The target is a DUF779 domain-containing protein from Bacillota, possibly a single domain of it.

Target sequence: MNNVVNFKMILEINQLLKQNNIEYSIHGVGGCTCCGLELRQEGKSYPTDKILEVINGYLKNHWIYVQENKYQPGFLTIHSKFDKNP

Starting nanobody, numbered sequentially along the chain: QVQLVETGGGLVQAGGSLRLSCVASGGTVRIDTMGWFRQAPGKERDFVAGINWDDGSTYYQDSVKGRFTISRDNAKNTVYLQMNSLKPEDTAVYYCKADLYDKYRGTPGDSVWGRGTLVTVSS

The predicted pose of the binder on its target:
């Protein structure tokens, strides 16, 4: 299982955000999809938890999810649903 | 306070079948994902199969694909693992895991584990 949000997935997520009238977009940090994602505000403000709900809804079939970085607002960390730690 | 209770483990001959059940109880917390992991003697705990709770989509470890089937009953908050064509290498303690949804973050959050059920496959 690949724990990376690749460029195709980024494009599809951004289309989904647009379809939901969420004026935000996601991007690979430094052009790299393996280092996490940047969440950019493009227009009016929208609750972050609702934005992540849409993004994670897309990602469920890839068995990964994203969370907002606690120390760097606007940056997302990528996590696997196969985590075996109790 | 979600609790998971696995049942259905036991001793079975190679080529046989078992069905594991895991009932989630306690609390009103939304489940995002449920799955099965297993731990053989002397080995680390490994993923076996998972199911997304809302749409029922599934994923399987390659070594069990075609032999094991994960399914759910949302009304009973229960996940099942049908294990067919069992092999001695399937011998392990099987653990149920639930990933709980954190509505405040919009993401899966904490996980809950069952205590496990032993499956022994004799040759």
């Amino acid at each position: 299982m690949n724990n990376v949000v690749n460029f195709k997935m980024i494009l599809e997520i951004n289309q989904l955000l647009k379809q939901n009238n969420i004026e935000y977009s996601i991007h690979g940090v430094g052009g790299c999809t393996c280092c996490g994602l940047e969440l950019r505000q493009e227009g009016k403000s929208y609750p972050t938890d609702k934005i992540l709900e849409v993004i994670n809804g897309y990602l469920k079939n890839h068995w990964i999810y994203v969370q907002e970085n606690k120390y760097q607002p606007g940056f997302l960390t990528i996590h696997s649903k196969f985590d075996k730690n109790p | 306070q979600v609790q998971l209770v696995e049942t259905g483990g036991g001793l079975v001959q190679a080529g046989g079948s078992l069905r594991l059940s895991c009932v989630a109880s306690g609390g009103t917390v939304r489940i995002d994902t449920m799955g099965w992991f297993r731990q053989a003697p002397g080995k680390e705990r490994d993923f076996v199969a998972g199911i997304n709770w809302d749409d029922g989509s599934t994923y399987y470890q390659d070594s069990v694909k075609g032999r094991f089937t994960i399914s759910r009953d949302n009304a009973k908050n229960t996940v099942y693992l049908q294990m067919n064509s069992l092999k001695p290498e399937d011998t392990a303690v099987y653990y149920c895991k639930a990933d709980l949804y954190d509505k405040y973050r919009g993401t899966p959050g904490d996980s809950v584990w069952g205590r496990g059920t032993l499956v022994t496959v004799s040759s």

Every structure and binding outcome described here is computed rather than measured.

Trial 1: what does Pro108Ile, in the binder's CDR3, do?

Prediction: Affinity rises sharply, and this design becomes the parent. Proline packs against target Tyr65 and makes a backbone hydrogen bond to target Gln67. Isoleucine preserves both and also reaches target Lys81. Its branched, nonpolar side chain probably fits well between the tyrosine ring and the lysine's hydrocarbon stem.

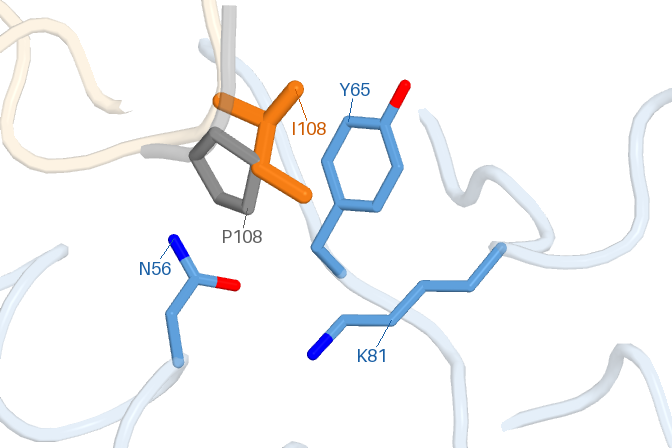
Pro108Ile with target Asn56, Tyr65 and Lys81, showing the old side chain in gray, the new one in orange and target residues in blue. Throughout, dashed lines are the polar contacts of just the one model drawn; the text follows the consensus of the predictions, so the two can differ.

Trial 2: how do Val29Ser in CDR1 and Arg105Thr in CDR3 fare together?

Prediction: Binding is much weaker. Position 29 has no lasting target contact either way. Arg105 grazes target Asp49, Leu52 and Gln67; threonine no longer reaches Gln67, and binder Ile108 loses its packing on target Lys81. Removing a positive charge near Asp49 may matter, though the swaps are not separated.

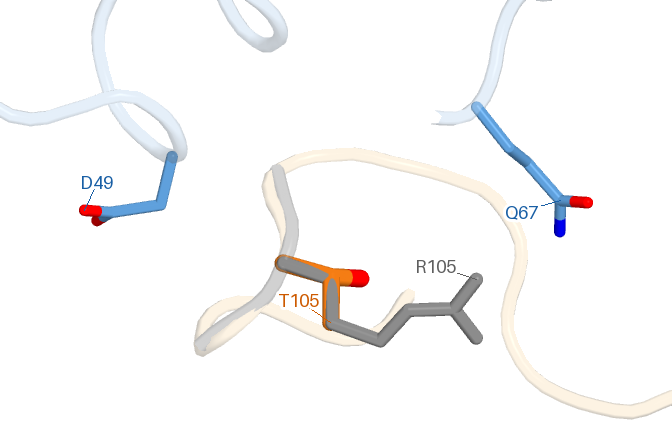
Arg105Thr with target Asp49 and Gln67.

Trial 3: what follows from Arg30Ile in CDR1?

Prediction: Affinity is essentially unchanged, and the parent stays. Neither side chain steadily touches the target, which probably explains why losing the charge matters so little.

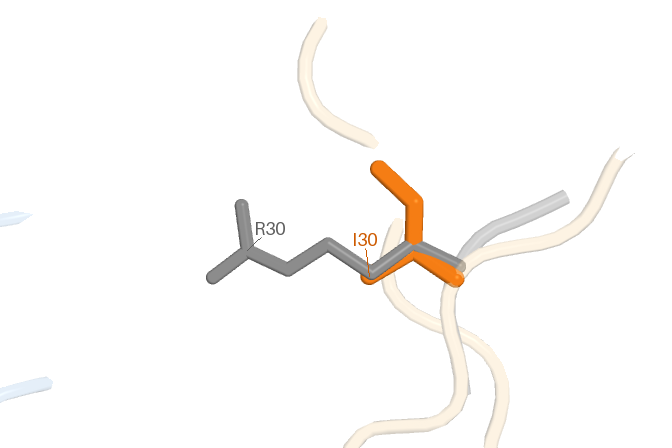
Arg30Ile, with no target residue close enough to draw.

Trial 4: what happens with Asp55Tyr in CDR2 plus Ile108Tyr?

Prediction: The pair ranks far worse, with no reliably modelled complex. In the parent, Asp55 forms a salt bridge with target Lys60, which neutral tyrosine cannot replace. A ring at 108 may also crowd target Tyr65 and Lys81. Either swap could be responsible.

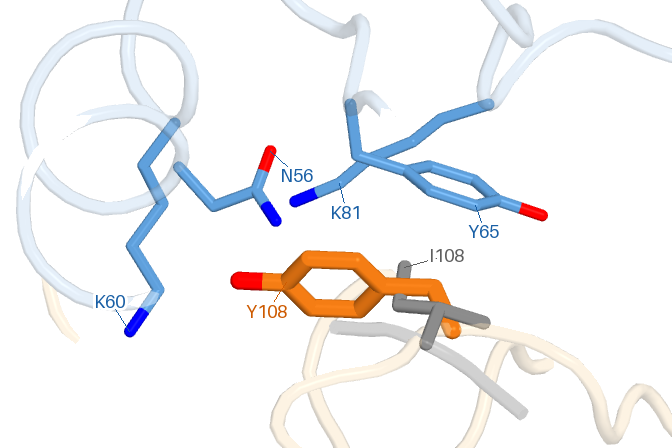
Ile108Tyr with target Asn56, Lys60, Tyr65 and Lys81.

Trial 5: what is the effect of Arg105Glu alone?

Prediction: Affinity falls steeply. Glutamate still brushes target Asp49 and Leu52 but not Gln67, and binder Asn52 loses its hydrogen bond to the backbone of target Lys60. Repulsion from Asp49 is a plausible cause. Together with the threonine variant, this suggests that positive charge helps here despite the light contact.

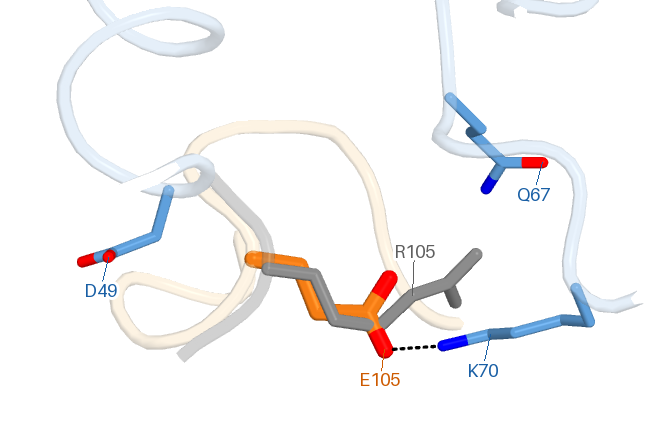
Arg105Glu with target Asp49, Gln67 and Lys70.

Trial 6: how does CDR2 respond to Gly50Trp and Asn52Trp?

Prediction: Binding is far weaker, and the binder's placement becomes uncertain. Gly50 only skims target Trp63. Asn52 packs on target Lys60 and Trp63, and hydrogen-bonds to Lys81 and the Lys60 backbone. The large rings probably overfill this space and displace the amide's bonds.

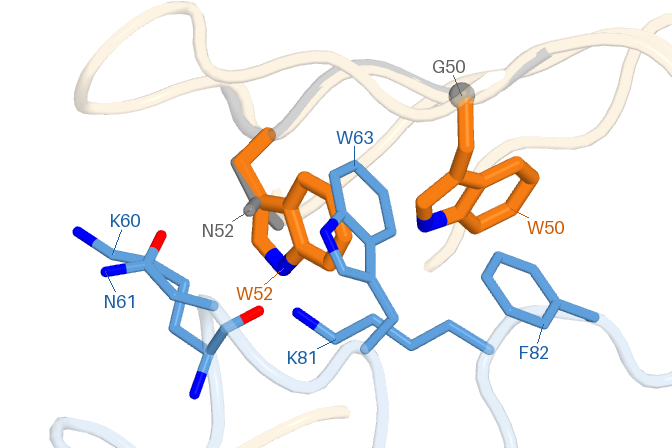
Asn52Trp and Gly50Trp, laid onto the parent's pose, with target Lys60, Trp63, Lys81 and Phe82.

Trial 7: what comes of Thr58Leu in CDR2 with Gly106Val in CDR3?

Prediction: Affinity is much lower, and no dependable binding pose emerges. Thr58 has only marginal contact with target Trp63, whereas the Gly106 backbone hydrogen-bonds to Asn56 on a target helix. Valine may obstruct that close approach, although its effect is not isolated.

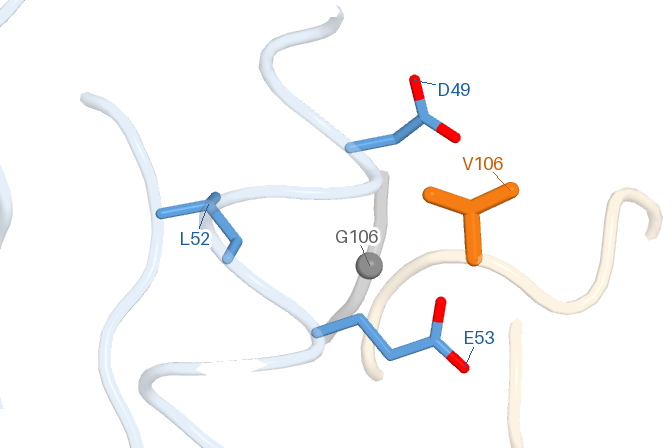
Gly106Val, laid onto the parent's pose, with target Asp49, Leu52 and Glu53.

Trial 8: what about Thr58Arg combined with Lys97Gly in CDR3?

Prediction: This design ranks much worse. Arg58 finds no steady partner. Lys97 donates a hydrogen bond to the backbone of target Asp83, while glycine merely grazes target Phe82. Binder Tyr59 and Ile108 also lose packing on target Met1 and Lys81, respectively. Losing the lysine's long reach may contribute.

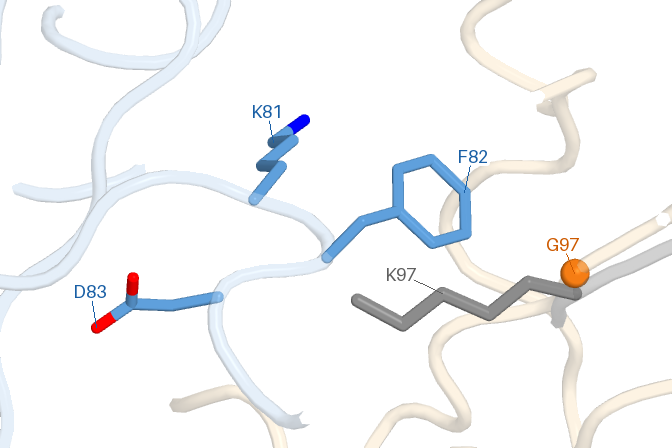
Lys97Gly with target Lys81, Phe82 and Asp83.

Trial 9: where do the neighboring swaps Thr107Ile and Ile108Leu lead?

Prediction: Affinity falls a long way, and the complex cannot be modelled with confidence. In the parent, Thr107 hydrogen-bonds to target Asn56 and the Val66 backbone, and packs on Gln67. Isoleucine has a similar branched shape but lacks the hydroxyl, a likely cost in this polar spot. Leucine's different branching could also disturb the fit against target Tyr65.

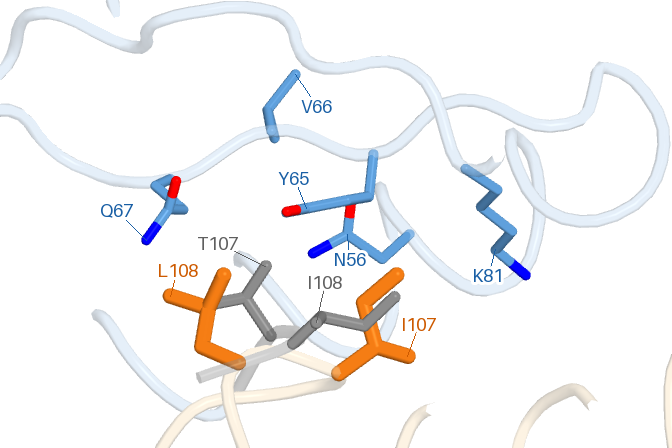
Thr107Ile and Ile108Leu with target Asn56, Tyr65, Val66, Gln67 and Lys81.

Trial 10: what do Asn52Gln and the CDR3 swap Tyr104Ser bring?

Prediction: Binding is stronger, and both swaps enter the parent. The longer glutamine retains the amide and the same contacts with target Lys60, Trp63 and Lys81. Serine, like tyrosine, just brushes target Asp49, while binder Thr33 stops packing on target Trp63. These contacts do not explain the gain.

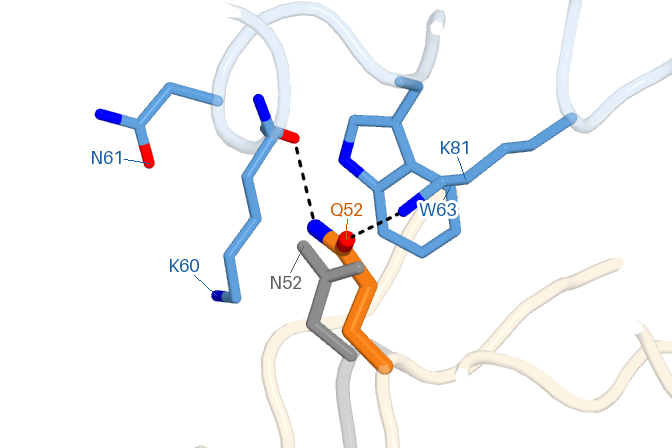
Asn52Gln with target Lys60, Asn61, Trp63 and Lys81.

Trial 11: how do Thr58Met and Gly106His compare with the parent?

Prediction: Affinity is far lower. Methionine skims target Trp63 as threonine does. Histidine packs on and hydrogen-bonds to target Asp49, but glycine's backbone bonds to target Glu53 and Asn56 disappear. As with valine, a side chain here may hold the loop off the helix. Both trials also replace Thr58, so the cause remains open.

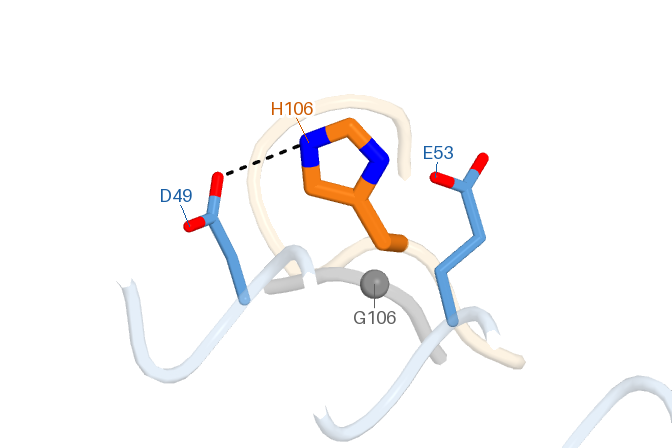
Gly106His with target Asp49 and Glu53.

Trial 12: what does Tyr101Phe in CDR3 change?

Prediction: Affinity holds about level, so tyrosine stays. Its hydrogen bond to target Glu53 gives way to phenylalanine packing on the same residue. The hydroxyl appears dispensable when a ring maintains contact.

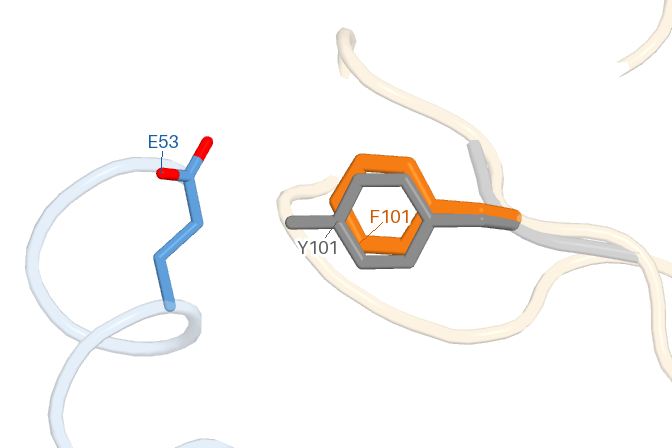
Tyr101Phe with target Glu53.

Trial 13: what results from Tyr101Leu with Gly109Phe, also in CDR3?

Prediction: The pair weakens binding. Leu101 loses steady contact with the target, and Phe109 only grazes target Gln67, as glycine does. Binder Thr33 regains packing on target Trp63, but binder Gly106 loses its backbone bond to target Glu53. Leucine may be too short to stand in for a ring, though Phe109 could also distort the loop.

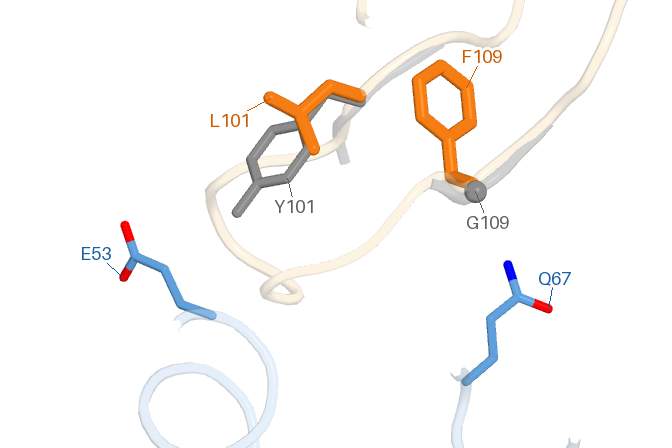
Gly109Phe and Tyr101Leu with target Glu53 and Gln67.

Trial 14: how does CDR3 take to Asp99Leu and Tyr101Trp?

Prediction: Affinity is higher, and both swaps are carried forward. Asp99 hardly meets target Lys81, whereas leucine packs against it. Trp101 trades the hydrogen bond to target Glu53 for packing on target Asn56. Binder Trp113 gains a bond to the target's Asn85 backbone, while binder Gln52 loses its bond to Lys81. Added packing plausibly outweighs the lost bonds, but neither swap can be credited alone.

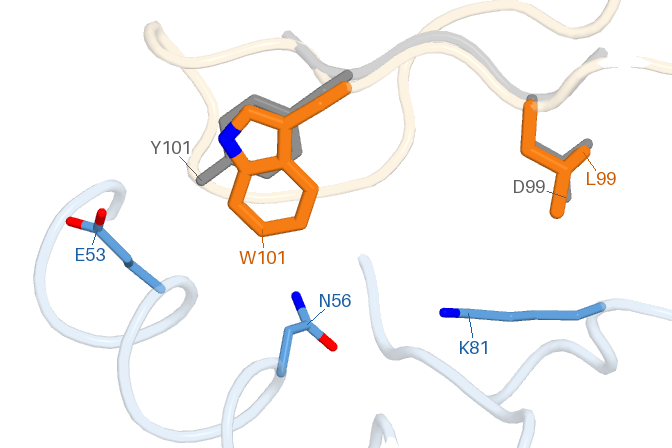
Tyr101Trp and Asp99Leu with target Glu53, Asn56 and Lys81.

Trial 15: what happens after Asp54Ser in CDR2?

Prediction: The design ranks about the same, and the parent is retained. Asp54 packs on target Lys60 and forms a salt bridge with it; serine only brushes it. Binder Asp55 loses its bridge too, and binder Trp113 lets go of target Asn85, while binder Gln52 bonds to target Lys81 again. The bridges may be worth little, perhaps because water competes for these charges.

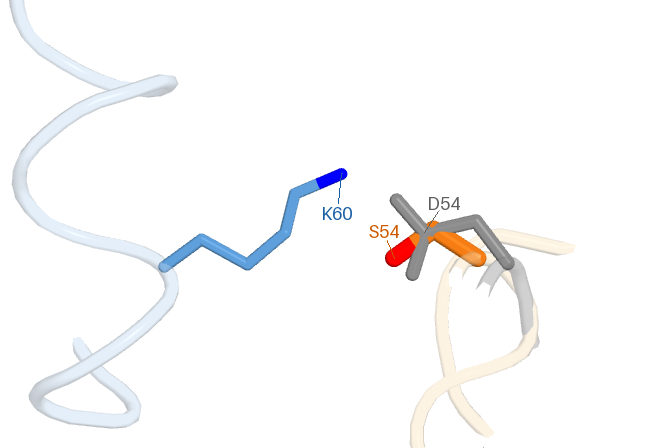
Asp54Ser with target Lys60.

Trial 16: what is the outcome of Lys103Ile and Thr107Tyr in CDR3?

Prediction: Binding is much weaker. Position 103 loses its positive charge and faint contact with target Asp49. Tyr107 only skims target Asn56, giving up threonine's hydrogen bonds and its packing on target Gln67. Binder Trp101 also leaves Asn56, although binder Gln52 recovers its bond to target Lys81. With the isoleucine variant, this suggests that position 107 needs a hydroxyl close to the backbone.

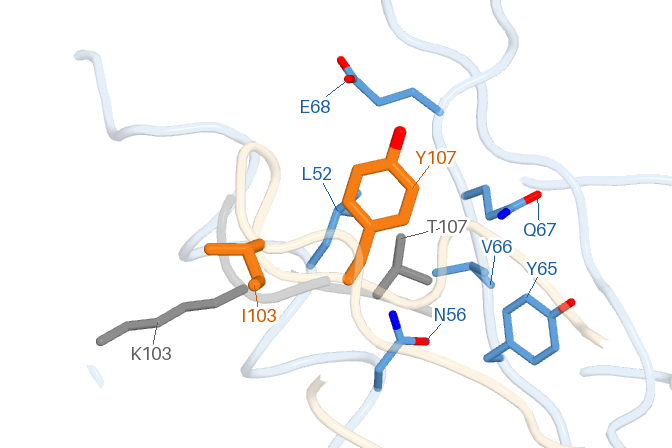
Thr107Tyr and Lys103Ile with target Leu52, Asn56, Tyr65, Val66 and Gln67.

Trial 17: what do Arg30Ile and Arg105Lys do together?

Prediction: Affinity scarcely moves, and neither swap is kept. Position 30 again has no steady target contact. Lys105 grazes target Asp49 and Leu52 but misses Gln67, just as threonine and glutamate do. Its positive charge therefore seems to be what makes it tolerable.

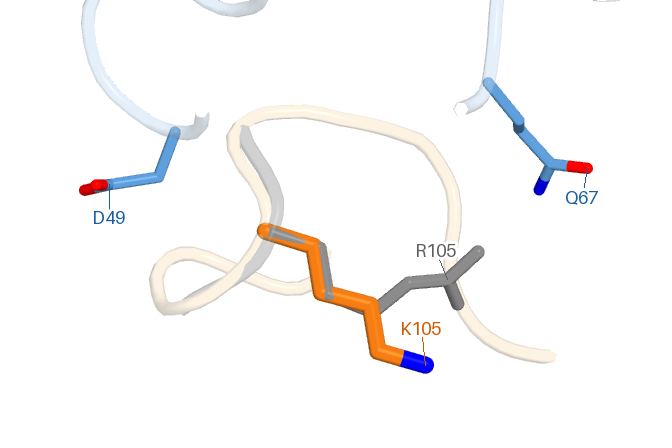
Arg105Lys with target Asp49 and Gln67.

The best design comes from trial 14 and carries Asn52Gln, Asp99Leu, Tyr101Trp, Tyr104Ser and Pro108Ile. Its interface is confidently modelled, and its predicted affinity is far higher than at the start.

Final sequence: QVQLVETGGGLVQAGGSLRLSCVASGGTVRIDTMGWFRQAPGKERDFVAGIQWDDGSTYYQDSVKGRFTISRDNAKNTVYLQMNSLKPEDTAVYYCKALLWDKSRGTIGDSVWGRGTLVTVSS

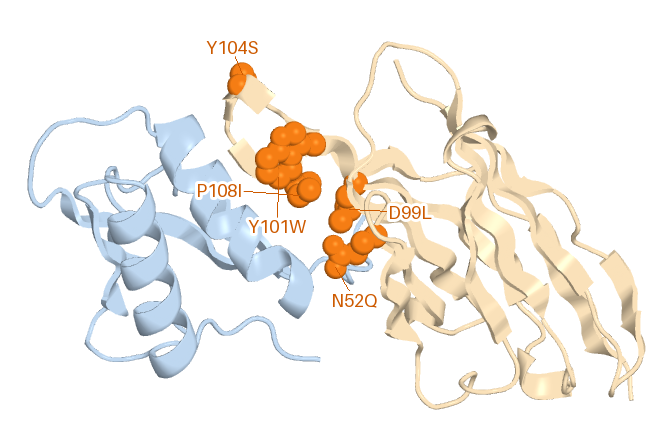
The final complex, with the target in pale blue, the binder in pale orange and side chains that differ from the start as orange spheres.

Against this target, the predictions favor a CDR3 that lies close to the helix bearing Glu53 and Asn56 and the strand from Tyr65 to Gln67. Isoleucine at binder position 108 has the clearest support. The models also favor a positive charge at 105 and, on evidence from paired swaps, glycine at 106, threonine at 107, an aromatic ring at 101 and leucine at 99.

Elsewhere, the favored design keeps an amide at 52 against target Lys60 and Trp63, Asp32 and Thr33 against target Lys81, and Lys97 reaching the target's Asp83 backbone. Binder Phe37, Phe47, Tyr59 and Trp113 pack along target Phe82 to Pro86, and binder Glu44 pairs with target Lys84, though these positions are never varied. Positions 30 and 54 tolerate the swaps tried.

The predictions argue against a negative charge at 105. More tentatively, they disfavor bulky rings at 50, 52, 107 and 108, any side chain at 106, and swaps that remove the Thr107 hydroxyl or the Lys97 side chain.